User: What surface does this nanobody cover? Its target is a bacterial Clp R domain-containing protein, or possibly one domain of it.

Target: MTGPEPLRLTEILTTSSAVANYLGQPEVTAGHMLSAIAILRGEMTMESLGRPVSPLVSRIQGGGGAEPRVRELAQRWFARLGGDVGAALDDVQLASFLEELYGLTSET

Starting nanobody: QVQLQESGGGVVGPGGSLRLACAFSGRTSSILVLAWFRQTPGEERDFVAAIDPVFGLISYGDFVEGRFTITRDNAKNTVNLQMNFLKPEDTADYYCAARVDDGEEYGIDYWGQGTQVTVSS

Predicted starting complex, target first:
Amino acid sequence: MTGPEPLRLTEILTTSSAVANYLGQPEVTAGHMLSAIAILRGEMTMESLGRPVSPLVSRIQGGGGAEPRVRELAQRWFARLGGDVGAALDDVQLASFLEELYGLTSET
Amino acid sequence: QVQLQESGGGVVGPGGSLRLACAFSGRTSSILVLAWFRQTPGEERDFVAAIDPVFGLISYGDFVEGRFTITRDNAKNTVNLQMNFLKPEDTADYYCAARVDDGEEYGIDYWGQGTQVTVSS
């Protein structure tokens, strides 16, 4: 049986930051998170985003470098998981998370 | 590869305050989440608080009810738990924990030895 690979919120956050850094952008956006999820699921590669910005100029300011609405979304889910923050999201949780993320991209 | 050491436990009266600290060392850049749990005799560990090192996201257990605050001090490699308005029900061993990235899709958990908090009237 094939199905979606389970993903952890912590992996999504870490990979989203890596995507933003790869692109030399100062804030994690909903688009970066969607790309991160696709990368974690093996549906795309970091390199498909283009060539990386030089590591010397690629910077994320602090650990809170996310667009405000993306940070708010991530905060709600992090709080909801409680002691299970290290556990993989189930299919229902991931679908809900993705719907909220897509909602953020449509507002631009 | 990550070492955790708790401190700050002790005895306090009801309504009092304590500040717990967890010093972490080793491969600290691999930490995915830092957390506090507590355990009373005869019960399973209960979730107290967690903090994400990437975005600084915070989660609390329901029983915290705004009384505790988790913070991280990156310069000192510590995570702290400020506990206010302590109740006898908060008496427990408090454990620091870290989920560490081991290069796979899930990490490895490390636990400290625990520090006792006793709230007695």

Advisor: It covers a patch of helices and neighboring loops. The binder's CDR2 lies over target L13 and the helical stretch from R71 to A79, CDR1 touches T10, F78 and V85, and CDR3 reaches R8 and G86. Numbering is sequential along each chain, with no antibody scheme. All structures and binding outcomes here are computed predictions, not assay measurements.

User: The first round is A50G, in CDR2, where the alanine rests against target F78. Is that a predicted improvement or a regression from the starting baseline?

Advisor: A regression. The variant has no reliable modelled placement on the target. Glycine removes the methyl group that meets F78 and loosens the backbone, and either could account for the loss.

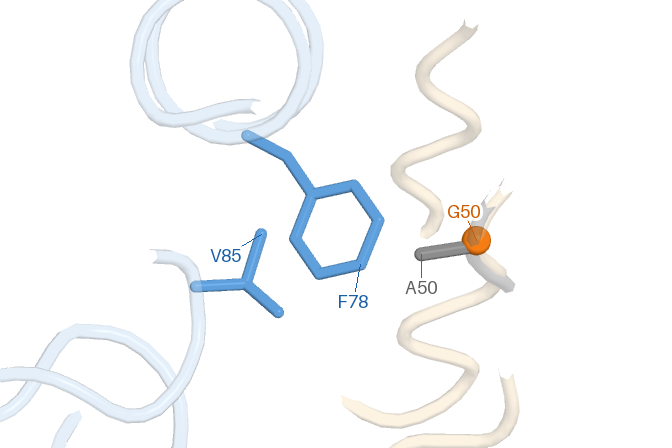
A50G overlaid on the earlier pose near target F78 and V85, with the old side chain gray, the new residue orange and target residues blue. These views use one predicted model apiece and draw its polar contacts as dashes; the text goes by what most predictions agree on, which may be fewer bonds.

User: Binder F55, also in CDR2, contacts target L13, V28, M33 and A66, and makes a backbone hydrogen bond to R71. Does F55P make a better binder in the predictions?

Advisor: No, a far worse one, with no dependable pose. Proline probably cannot fill the largely hydrophobic space the phenyl ring occupies, and it also constrains the loop.

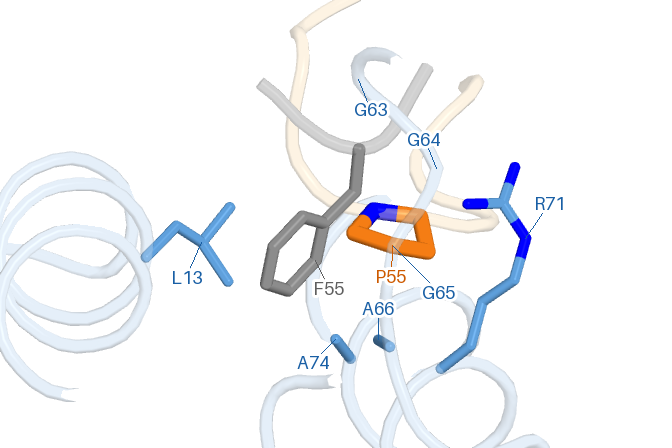
F55P overlaid on the earlier pose, with target L13, A66, R71 and A74.

User: What happens to predicted affinity when F55T replaces that same ring?

Advisor: It falls sharply, and the docking is again uncertain. Threonine lacks proline's backbone restriction, so the shared problem is likely the loss of a large nonpolar side chain.

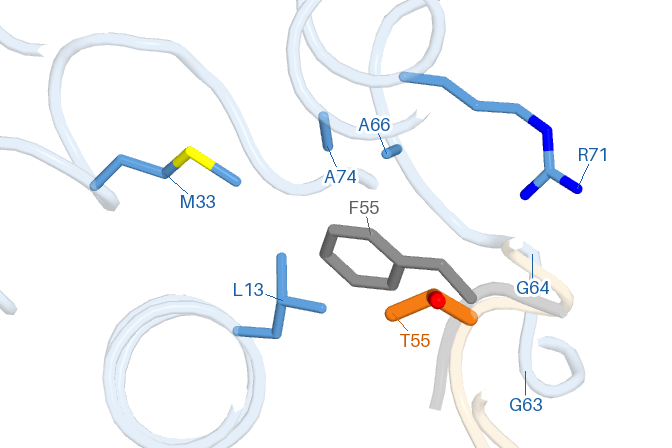
F55T overlaid on the earlier pose, with target L13, M33, A66 and R71.

User: Binder I58, in CDR2, makes a backbone hydrogen bond to target Q75. Is I58T predicted to be an improvement or a regression?

Advisor: An improvement, so I58T enters the baseline. The bond to Q75 stays, and binder F55 gains contact with target G65. Threonine keeps isoleucine's branched shape while being smaller and more polar, which may let the loop settle better, though the contacts don't establish that.

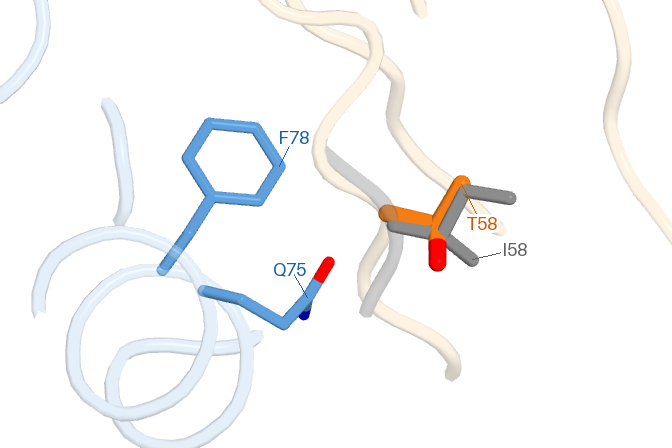
I58T beside target Q75 and F78.

User: Back at binder A50, against target F78, is A50T expected to bind better than this baseline?

Advisor: No, far worse, and no convincing complex emerges. Threonine adds a branch and a hydroxyl beside an aromatic ring, where there may be little room for either.

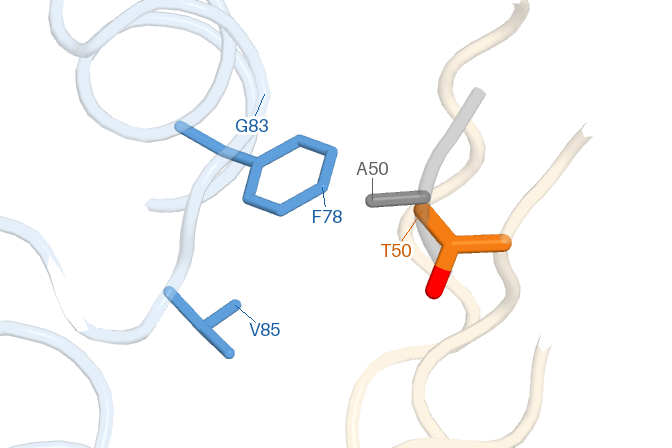
A50T with target F78, G83 and V85.

User: And what does A50I, at the same contact with F78, do to predicted affinity?

Advisor: It drops steeply, without a trustworthy pose. Isoleucine is nonpolar, so polarity alone cannot explain the trouble here. With glycine also losing, the likely reading is a gap that suits one methyl group.

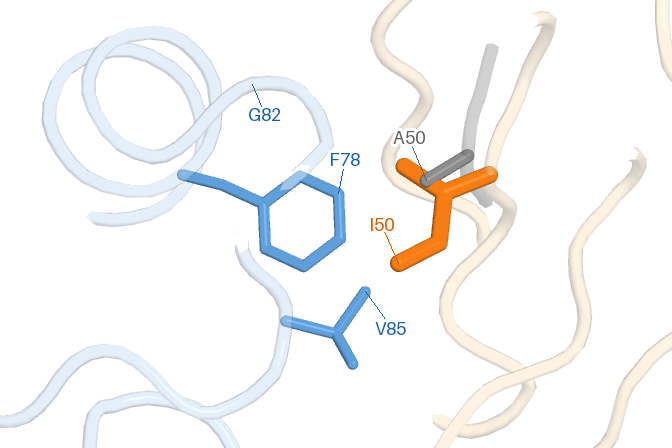
A50I with target F78, G82 and V85.

User: In CDR3, binder Y106 lies against target R8. Is Y106R an improvement or a regression in the predictions?

Advisor: Neither; it performs on par, and tyrosine stays. The new arginine makes a backbone hydrogen bond to R8 in place of the packing, while binder R99 comes near R8, positive beside positive. These changes may offset each other, or may simply matter little.

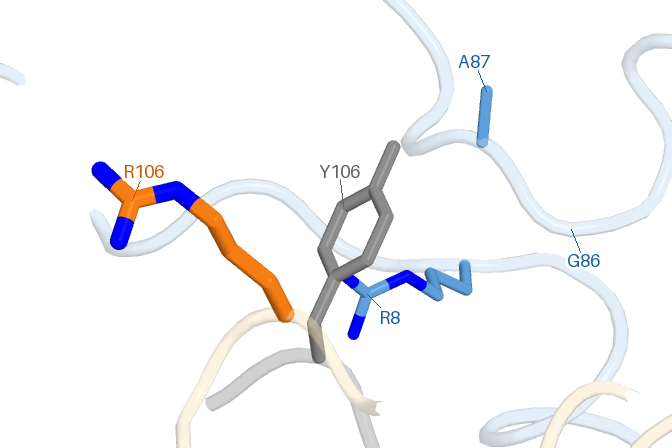
Y106R with target R8, G86 and A87.

User: Its neighbor E105 makes a backbone hydrogen bond to target R8. Does E105D give a better predicted binder?

Advisor: No, it's about the same, and it isn't kept. The shorter aspartate has no lasting contact with the target, and binder D101 comes near the similarly charged target E11. The bond from position 105 therefore seems dispensable.

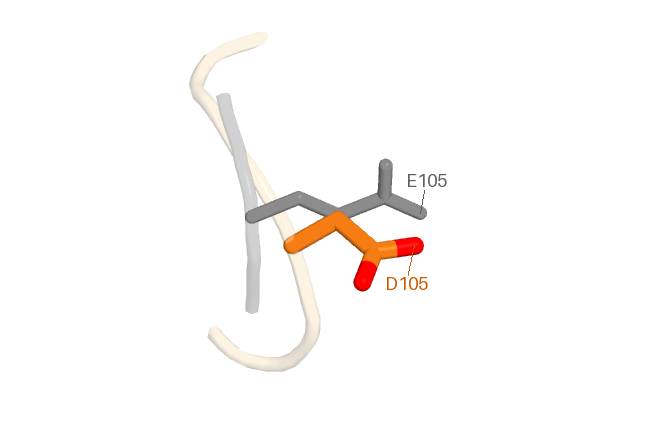
E105D, with no target residue close enough to draw.

User: Binder L57, in CDR2, touches target L13, R71, A74, Q75 and F78. What happens to predicted affinity with L57W?

Advisor: It falls a long way, and the binder's placement becomes unreliable. Leucine is surrounded by target residues here, and tryptophan's broad, rigid rings probably don't fit among them.

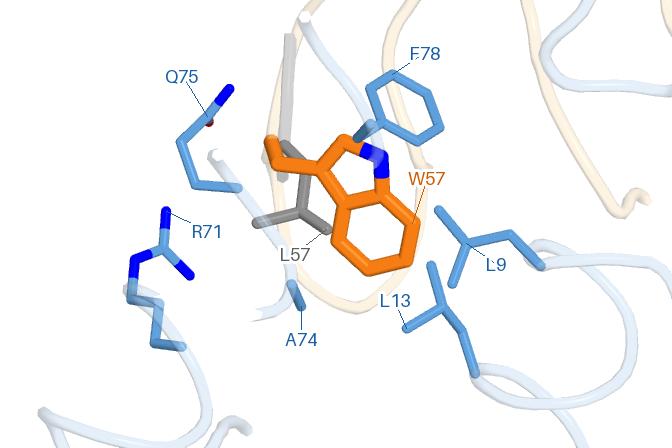
L57W overlaid on the earlier pose, with target L13, R71, A74, Q75 and F78.

User: In the baseline, binder F55 meets target L13, V28, G65 and A66, with its backbone bond to R71. Is F55H a predicted improvement or a regression?

Advisor: A large regression, with no credible docking. Histidine is aromatic, but smaller and more polar than phenylalanine. Together with proline and threonine, it suggests that this site needs hydrophobic bulk, which not every ring supplies.

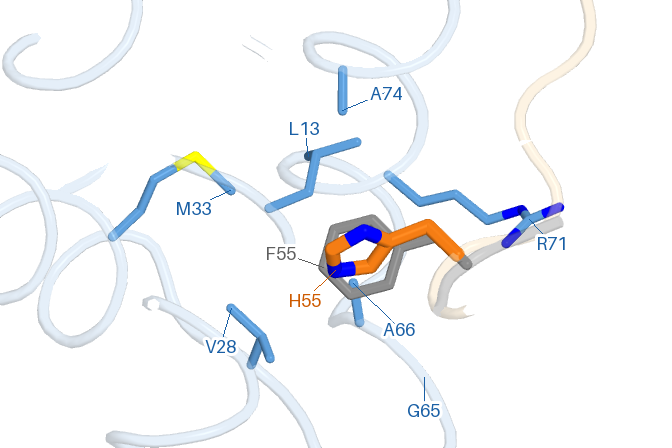
F55H overlaid on the earlier pose, with target L13, V28, M33, G65 and A66.

User: Binder S59, in CDR2, sits against target F78 and hydrogen-bonds to the backbone of A79 and G82. Is S59Y predicted to bind better?

Advisor: No, much worse, and the pose is unresolved. Tyrosine has a hydroxyl too, but at the far end of a large ring. It likely crowds the end of the target helix and cannot reproduce serine's short-range bonds.

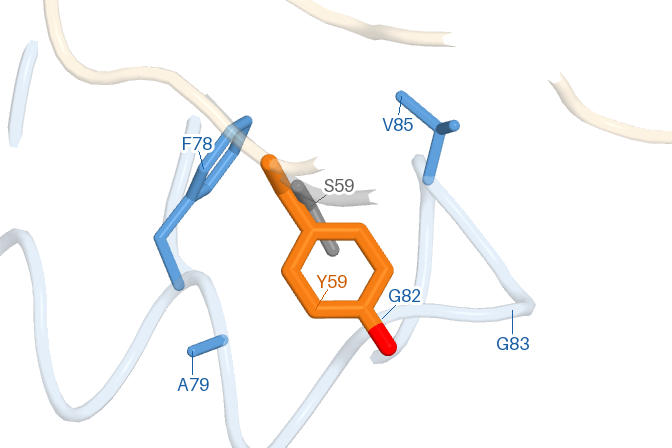
S59Y with target F78, A79, G82, G83 and V85.

User: How does predicted affinity respond when S59I replaces that serine and its bonds to A79 and G82?

Advisor: It falls heavily, again with no secure pose. Isoleucine adds bulk and has no side-chain hydrogen bond to offer. Both replacements point to a need for a small polar group, although they don't separate size from bonding.

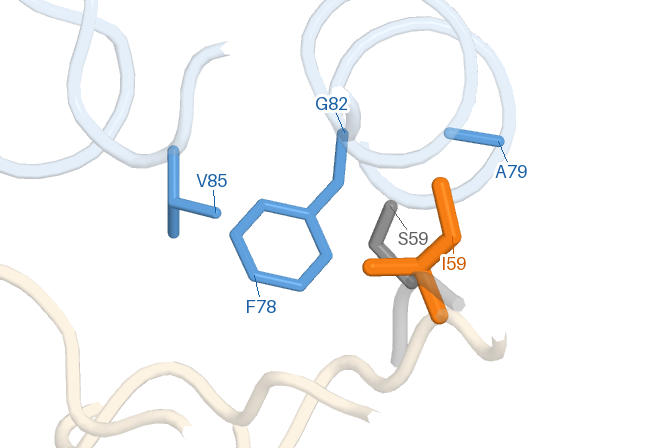
S59I with target F78, A79, G82 and V85.

User: Binder D101, in CDR3, has no consistent contact with the target. Is D101A a modelled improvement or a regression?

Advisor: Neither, so the baseline stands. The alanine also stays clear of the target. Binder A50 picks up contact with target V85, without an evident benefit. The charge at 101 appears to contribute little.

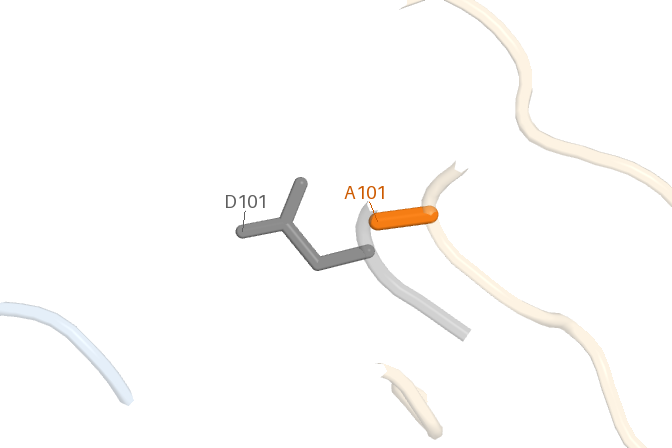
D101A, with no target residue near enough to show.

User: Returning to binder L57, among target L13, R71, A74, Q75 and F78, does L57I make a better predicted binder?

Advisor: No, a far worse one, whose position on the target is uncertain. Isoleucine matches leucine in size and is similarly hydrophobic, but branches closer to the backbone. Alongside tryptophan, this suggests the site selects for shape.

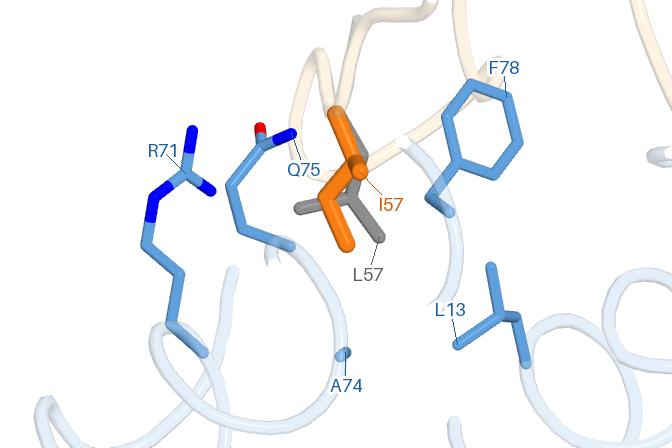
L57I overlaid on the earlier pose, with target L13, R71, A74, Q75 and F78.

User: Binder D109, in CDR3, makes no sustained contact with the target. What happens to predicted affinity with D109N?

Advisor: It rises, and the baseline becomes I58T+D109N. Asparagine doesn't engage the target either, but binder S59 now also rests against target A79. Removing a negative charge might alter the loop or the overall electrostatics; the contacts leave the cause open.

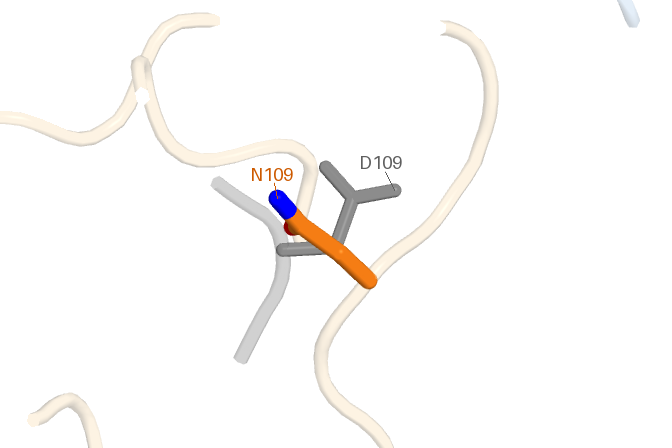
D109N, with no target residue within drawing range.

User: On this baseline, binder D101 still has no regular target contact. Is D101A now an improvement or a regression in the predictions?

Advisor: Neither; it is on par again and is left out. Alanine makes no stable contact. Since removing this charge makes little difference in either background, the gain at 109 probably isn't just a matter of net charge.

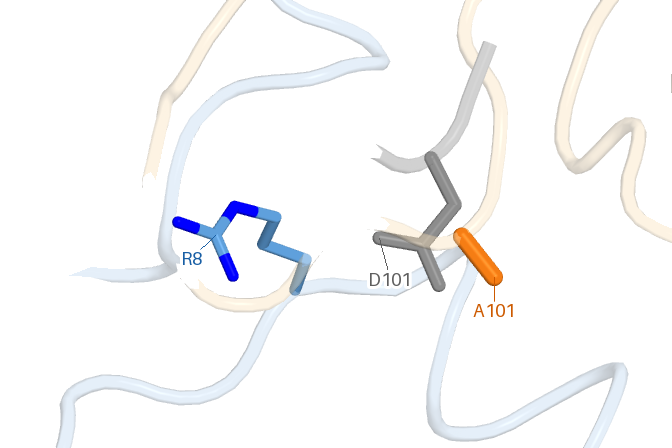
D101A with target R8.

User: Binder P53, in CDR2, has no persistent contact with the target. Is P53T expected to make a better binder?

Advisor: Yes, it is, and it joins the baseline. Threonine itself stays off the target, but the neighboring binder V54 gains contact with target L13. Releasing proline's backbone constraint may let the loop lie closer to that hydrophobic side chain.

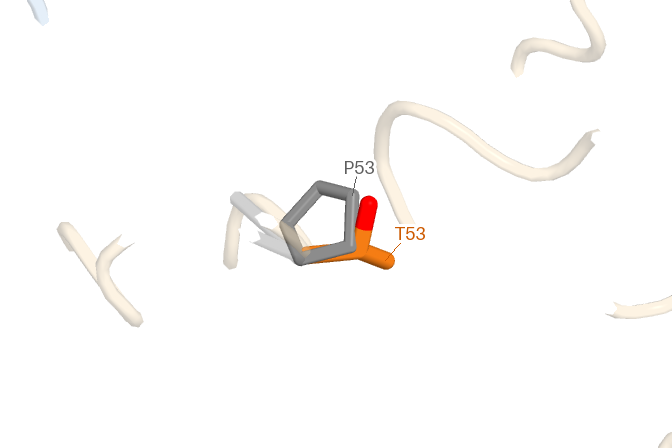
P53T, with no target residue close enough to appear.

User: Binder F55 now touches target L13, V28, M33, G64, G65 and A66, and keeps its backbone bond to R71. What does F55S do to predicted affinity?

Advisor: It falls sharply, leaving no reliable pose, so phenylalanine stays. Small, polar serine probably leaves the hydrophobic site empty, consistent with the other replacements here.

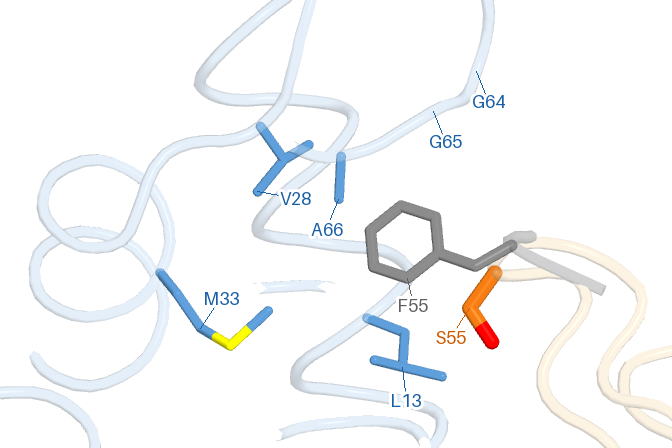
F55S overlaid on the earlier pose, with target L13, V28, M33, G64, G65 and A66.

User: Which design comes out best overall?

Advisor: P53T+I58T+D109N, which is predicted to bind far better than the start, with moderate confidence in its interface.

Its sequence: QVQLQESGGGVVGPGGSLRLACAFSGRTSSILVLAWFRQTPGEERDFVAAIDTVFGLTSYGDFVEGRFTITRDNAKNTVNLQMNFLKPEDTADYYCAARVDDGEEYGINYWGQGTQVTVSS

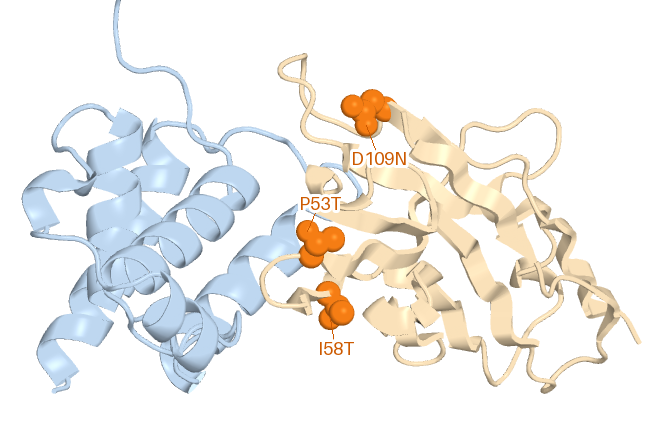
The whole final complex, with the target pale blue, the binder pale orange and the side chains that differ from the start as orange spheres.

User: So what does this target want from a binder?

Advisor: The predictions favor a closely fitted CDR2. Binder position 55 needs a large hydrophobic ring against target L13, V28, M33 and the G64 to A66 loop. Position 57 favors leucine's shape between target L13 and the helix bearing F78. Position 50 favors alanine against F78, and position 59 a small serine that bonds to the target backbone at A79 and G82. Backbone hydrogen bonds from binder F55 and G56 to target R71, and from T58 to Q75, accompany this packing. Binder V33 on target F78 and V85, and framework F47 on G82 and G83, extend the interface, though neither is varied here.

The predicted gains come from threonine at 53 and 58 and asparagine at 109, apparently indirectly, since none adds a target contact of its own. The mutations at CDR3 positions 101, 105 and 106 make little difference. The predictions argue against smaller or more polar residues at 55, tryptophan or isoleucine at 57, added bulk at 50 or 59, and glycine at 50.